# Designing a minibinder against Glarea lozoyensis RNase III

Target, RNase III from Glarea lozoyensis (possibly a single domain): MNRERSIAGAQAILDYTFRNPELCWEALQAKGAGGYPEGNKRLALCGDAVLRLLIVQLWYPTGRTAEHASNVVATTASNDNLAVIGRQFGLPVLINKNPSQKGEVPGVRQIADAVEALLGAAKLDGADETTLEGIMGDTWVVVKEYTCGARENVMMVVT

Starting binder, 85 residues: MISEEEKEESKEIKEELYRGEKIFEKLIEENKDNKEGLEEIFKMLPKFFYEMLILFEKFGFNDELFMEVVKIFRKIKKEIKEARQ

In silico complex, binder last:
């Protein structure tokens, strides 16, 4: 995928325009792609921390137990859940693969890392908490209707 | 110059894009006072975007047309958010 197209596609998914587009591009890198030996791994680490903090911040006023919060975080931040979210938006098409991945579809962990890395990139780009919550609530962590068998998101569970 | 095959493929992508846009605009209008309906429409957006990406992957990317897809997707998302308040 071309750099400018991948950035434009990711910004559309997040509904966020990066001040530093290189952060967005880095977030879309597979291991060893685009001059990034670890790919997006460092940004994914940042995004994991952001995701967990935002979930806990939404949970705290509910008065529910810490065990409940831990279960919500474990479910929401799991690679399986994040990969479902990423596939839902077509994120695998936007990931820049290294030469050894030619013809391969990105795996669960790679998609999940890209989801977290985009969140981490937005944080480092200067997105405030309201913006990050918007990314999570409206596009990242989808609010789902129960009546269609849609998956619950963390916002519904926390509240 | 764009080949005859590329013109046909771009026409296919354009037709799907604008057909999808028209469907979403109609759905949003029909559901302006129905928050549950607007949420269902919002859940359809990722699939629409994904299907457009698949068409580009299949038929090859045209930068101008791809940026049009991005623009329309962001416009529809904004319209749904404004209708939901």

The site combines the target's N-terminal stretch, M1 to T17, with the segment from Q88 to L94 and with D138. Its middle offers small or nonpolar residues such as G9, A12, I13, G90 and L94, flanked by the charged R5 and D15. The binder faces it with helices 2 and 3 and the loop between them.

All structures and binding effects described here come from prediction rather than measurement. Each trial modifies the template, meaning the best design so far.

## Trial 1: Position 61

Swapping F to L at position 61 is predicted to be advantageous. In the binder's loop, F61 lies against target M1 and R5, whereas L61 makes a backbone hydrogen bond to R5. Binder F66 now reaches M1, binder D63 hydrogen-bonds to target N2, and binder E39 meets target K144. The smaller side chain may let the target's N-terminus settle against helix 3. This design becomes the template.

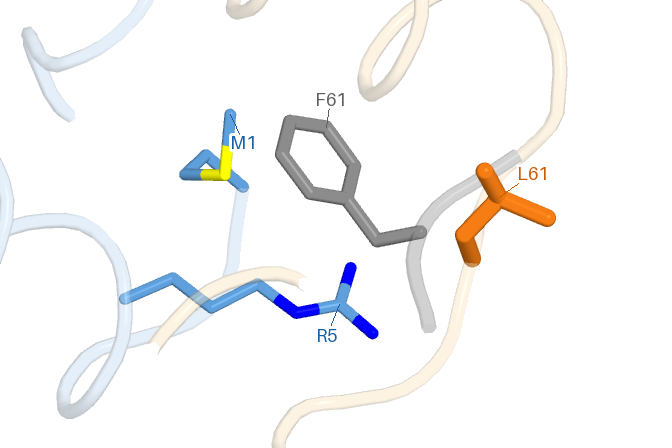
F to L at position 61 beside target M1 and R5, with the old side chain gray, the new one orange and target residues blue. In every panel, a dashed line is a polar contact in that particular model; the text counts only contacts that most of the models share.

## Trial 2: Positions 39 and 62

With E to D at position 39 and N to S at position 62, the modelled interface improves. On helix 2, E39 rests against target K144, while the shorter D39 only grazes target T147 and C148. Loop position 62 brushes target R5 before and after, and binder R74 gains packing against target D15. These modest shifts do not clearly explain the gain, and neither swap can be credited alone. Both enter the template.

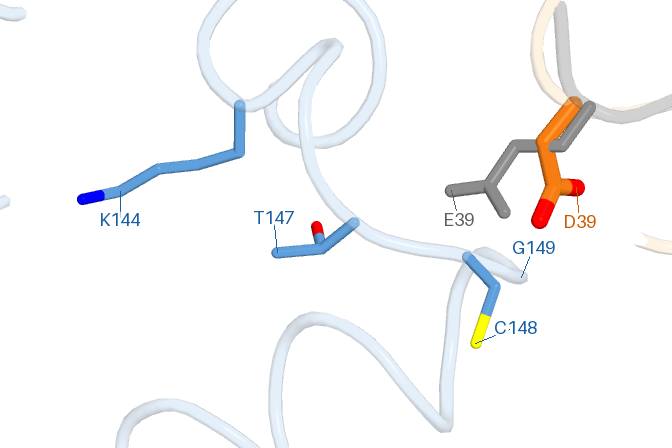
E to D at position 39, with target K144, T147 and C148.

## Trial 3: Position 53

Changing L to Y at position 53 is predicted to be severely damaging. L53, on helix 2, sits against target G90, V93 and L94, and with tyrosine there the binder has no reliable placement. This nonpolar patch probably lacks room for a large ring with a polar tip. The template keeps L53.

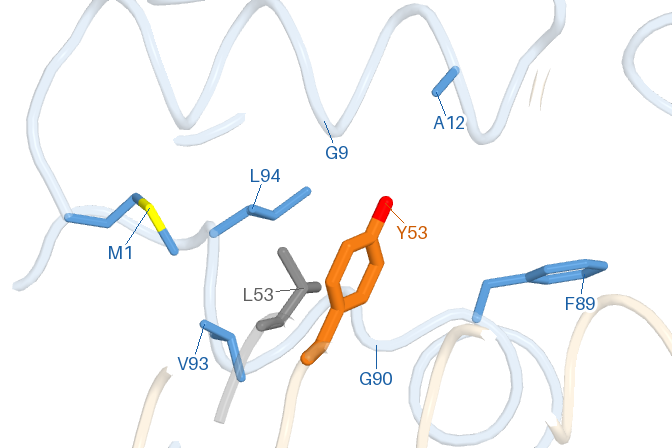
L to Y at position 53, near target G90, V93 and L94.

## Trial 4: Position 70

The modelled interface deteriorates sharply with V to Y at position 70. V70, on helix 3, covers target A8 and A12. Tyrosine reaches across to target G9, A12, I13 and L94 and hydrogen-bonds to the backbone of F89 and G90. Meanwhile, binder F49 loses its hold on target G9, A12 and I13. The new ring seems to displace an existing one, a cost its added contacts do not repay. V70 stays.

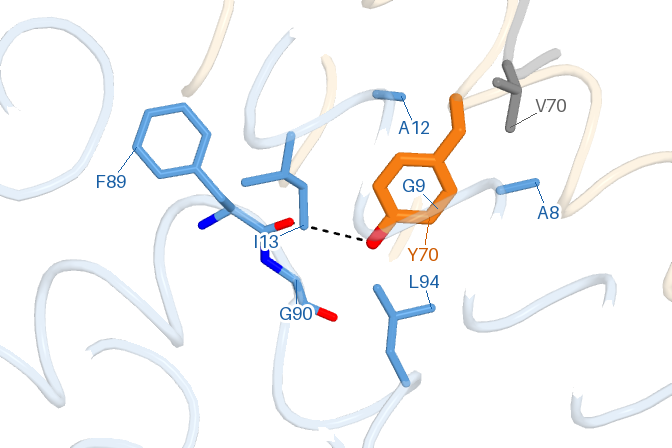
V to Y at position 70, with target G9, A12, I13, F89, G90 and L94.

## Trial 5: Positions 49 and 77

Pairing F to L at position 49 with K to L at position 77 is predicted to be highly damaging. In the template, F49 on helix 2 covers target G9, A12 and I13. K77 on helix 3 hydrogen-bonds to the backbone of target A12 and I13 and forms a salt bridge with target D138. The variant yields no trustworthy complex. Leucine offers less surface than phenylalanine and none of lysine's polar bonds, so either loss could be responsible. Neither swap is kept.

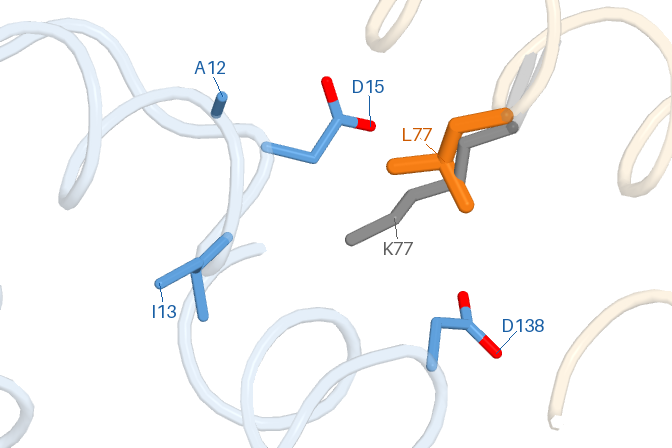
K to L at position 77, with target A12, I13, D15 and D138.

## Trial 6: Position 77

Swapping K to R at position 77 is predicted to be tolerated, with essentially no change. Arginine preserves the hydrogen bonds to the backbone of target A12 and I13, and lies against target D15 instead of pairing with D138. A long, positive hydrogen-bond donor may matter more here than that particular salt bridge. The template retains K77.

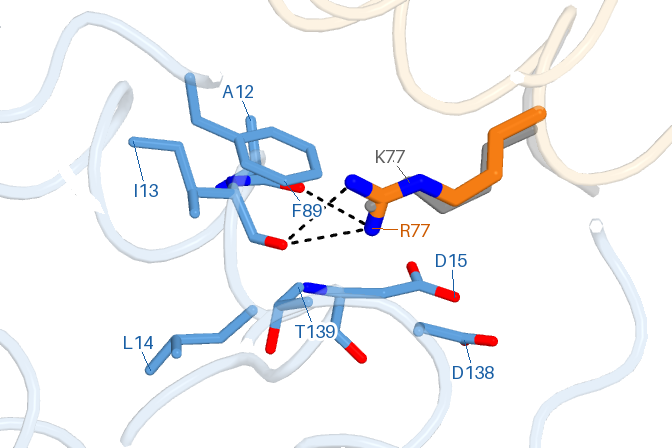
K to R at position 77, with target A12, I13, D15 and D138.

## Trial 7: Positions 47 and 70

When K to N at position 47 accompanies V to Y at position 70, the modelled interface deteriorates greatly. K47, on helix 2, only skims target Q88, and N47 makes no lasting contact. Y70 again takes over target G9, A12 and I13 from binder F49, which shifts to target F89. As in trial 4, tyrosine could account for the loss, leaving the effect of N47 unknown. Both swaps are dropped.

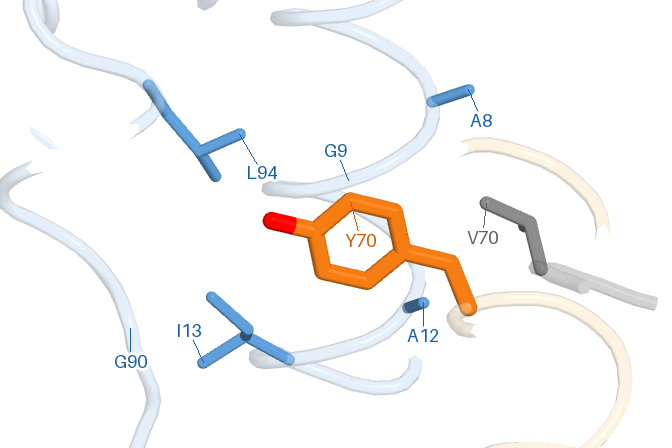
V to Y at position 70, with target G9, A12, I13 and L94.

## Trial 8: Position 53

The swap of L to D at position 53 is predicted to be very damaging. Leucine's packing against target G90, V93 and L94 gives way to a complex too uncertain to interpret. Aspartate is short and charged, so it would likely leave this patch underfilled while being costly to bury. L53 remains.

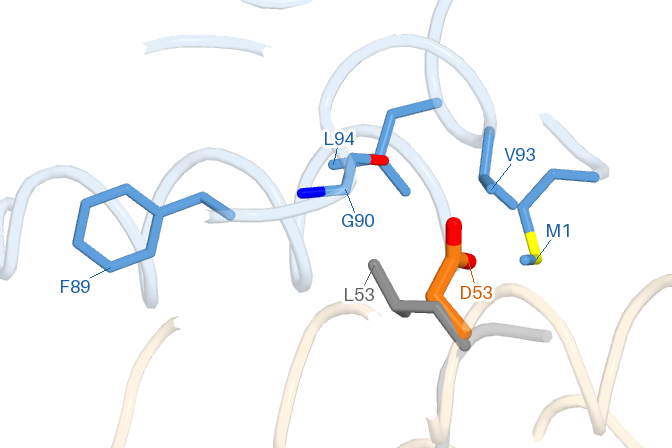
L to D at position 53, overlaid on the earlier design's pose near target G90, V93 and L94.

## Trial 9: Position 53

With L to K at position 53, the modelled interface deteriorates drastically. The binder again has no dependable placement. Lysine has a long hydrocarbon stem, but its charged end is a poor match for target V93 and L94. Taken together, the tyrosine, aspartate and lysine results suggest a need for a medium-sized, fully nonpolar side chain. The template is unchanged.

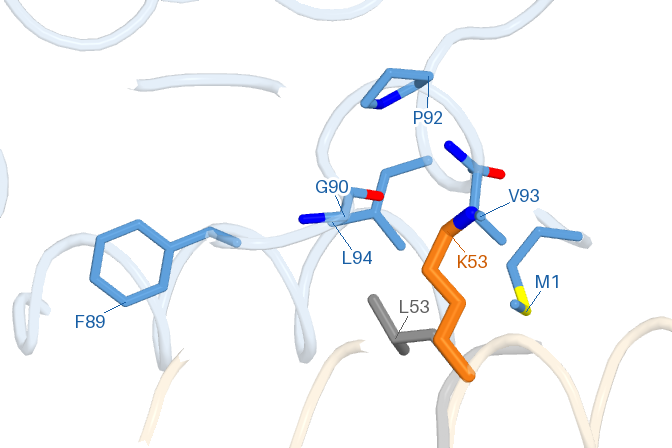
L to K at position 53, overlaid on the earlier design's pose near target G90, V93 and L94.

## Trial 10: Position 66

Replacing F with Y at position 66 is predicted to be damaging. F66, on helix 3, lies against target M1, R5 and G9. Tyrosine hydrogen-bonds to the R5 backbone but no longer reaches G9. Binder F49 also loses target A12, binder L53 loses target L94, and binder D63 loses its bond to target N2. Accommodating the hydroxyl appears to loosen the surrounding packing, and F66 is retained.

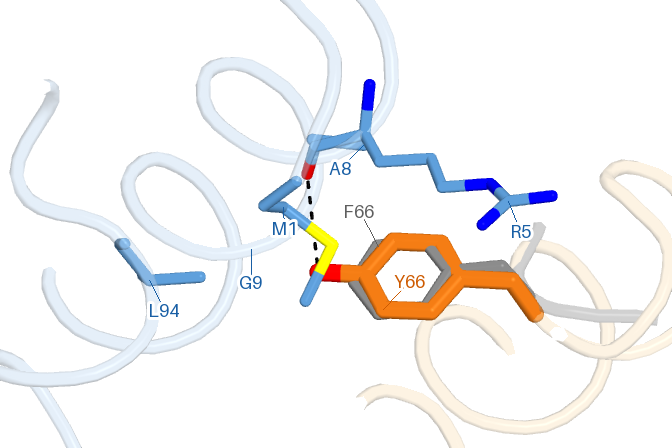
F to Y at position 66, with target M1, R5 and G9.

## Trial 11: Position 63

The modelled interface deteriorates steeply on swapping D to M at position 63. D63, on helix 3, hydrogen-bonds to target N2 and forms a salt bridge with target R5. Neutral methionine merely rests against target E4 and R5. Farther along the helix, binder K77 and K81 lose their salt bridges to target D138 and D15, respectively. The aspartate may therefore help position the whole helix, and it stays.

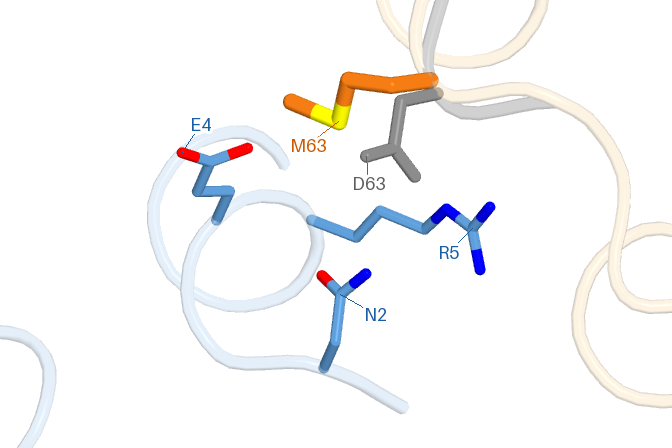
D to M at position 63, with target N2, E4 and R5.

## Trial 12: Positions 57 and 66

Combining E to R at position 57 with F to H at position 66 is predicted to be strongly damaging. E57, on helix 2, contacts target V93, and F66 covers target M1, R5 and G9. The variant has no reliable bound arrangement. A more polar ring at 66 could be unfavorable, as in trial 10, but the charge reversal at 57 may also contribute. Neither swap goes forward.

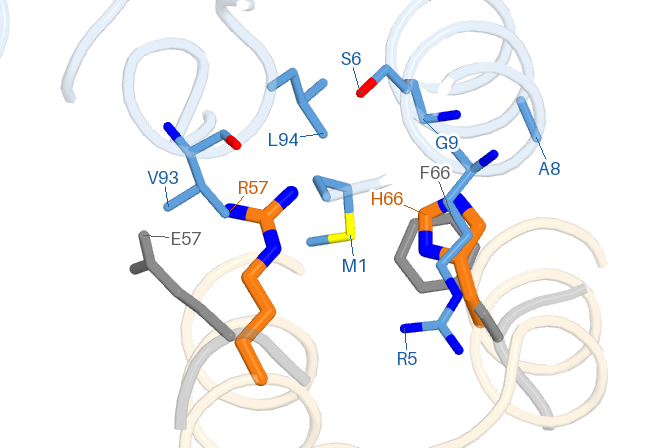
F to H at position 66 and E to R at position 57, overlaid on the earlier design's pose near target M1, R5, G9 and V93.

## Trial 13: Position 74

With R to K at position 74, the modelled interface deteriorates. R74, on helix 3, lies against target A12 and D15, forms a salt bridge with D15 and hydrogen-bonds to target T17. Lysine keeps only the A12 contact, and binder F49 and F66 lose some packing too. Charge alone seems insufficient: arginine's reach and branched tip probably let it engage D15 and T17 together. R74 is kept.

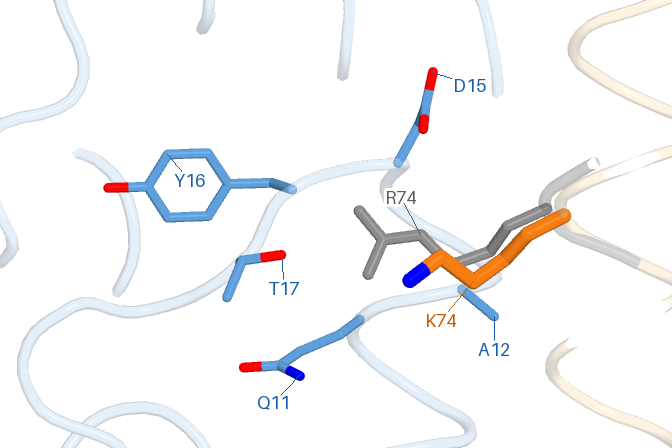
R to K at position 74, with target A12, D15 and T17.

## Trial 14: Position 23

Swapping I to K at position 23 is predicted to be advantageous. Neither residue at this helix 1 position makes steady contact with the target, although binder P46 gains packing against target Q88. Any effect is presumably indirect, and the contacts leave its cause unclear. K23 joins the template.

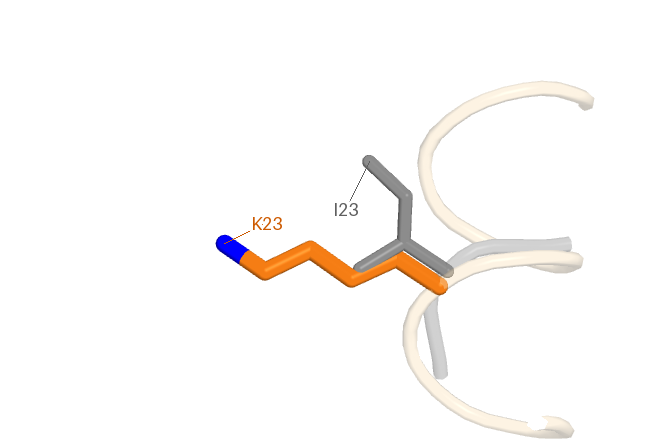
I to K at position 23, with no target residue close enough to be drawn.

## Trial 15: Positions 73 and 74

Making F to Y at position 73 together with R to V at position 74 is predicted to be severely damaging. On helix 3, F73 touches target A12 and F89, but Y73 keeps only A12. V74 cannot reproduce arginine's bonds to target D15 and T17. Helix 2 gains contacts with target Y146 to C148 while losing others with G9, Q88 and D138. Losing R74 plausibly contributes, given trial 13, though the swaps' effects cannot be separated. Both are discarded.

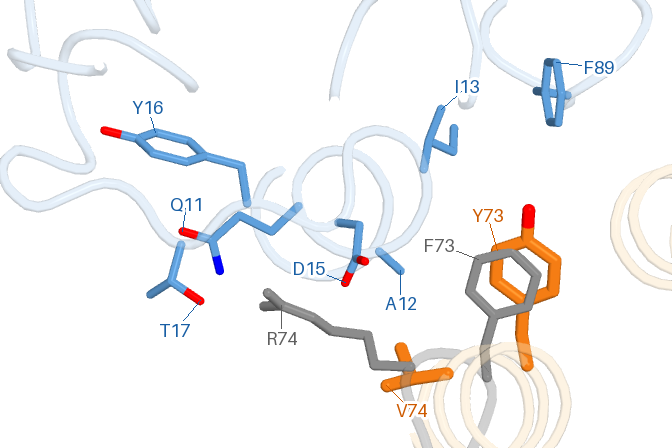
F to Y at position 73 and R to V at position 74, with target A12, D15, T17 and F89.

## The final design

The best design is the template from trial 14: MISEEEKEESKEIKEELYRGEKKFEKLIEENKDNKEGLDEIFKMLPKFFYEMLILFEKFGLSDELFMEVVKIFRKIKKEIKEARQ

It carries I to K at position 23, E to D at position 39, F to L at position 61 and N to S at position 62. Its modelled interface is confidently placed and greatly improved over the start.

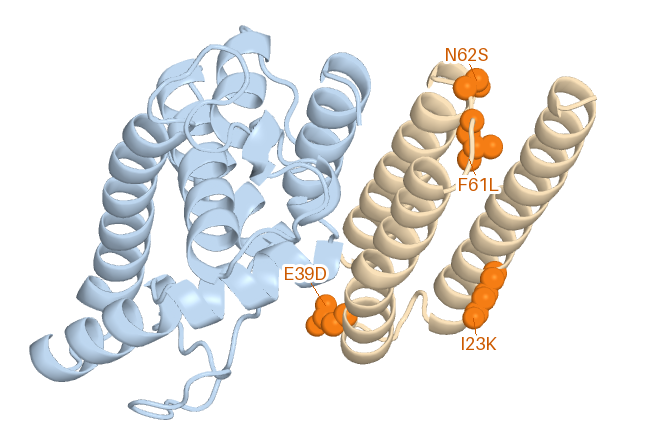
The whole final complex, with the target pale blue, the binder pale orange and side chains that differ from the start as orange spheres.

## What this target wants

The predictions favor a closely fitted nonpolar center. Binder F49 covers target G9, A12 and I13, binder L53 meets target G90, V93 and L94, and binder F66 lies against target M1, R5 and G9. A small residue such as valine at binder position 70 appears to leave F49 the room it needs.

Around that center, they favor specific polar partners on the binder: aspartate at 63 for target N2 and R5, arginine at 74 for target D15 and T17, and lysine or arginine at 77 for the backbone of target A12 and I13. The retained swaps all lie outside the center, including leucine in place of phenylalanine at loop position 61.

The predictions argue against charge or a tyrosine ring at binder position 53, extra bulk at 70, a hydroxyl on the ring at 66, and giving up the polar bonds at 63 or 74. A new hydrogen bond is unlikely to help if it disrupts the central packing.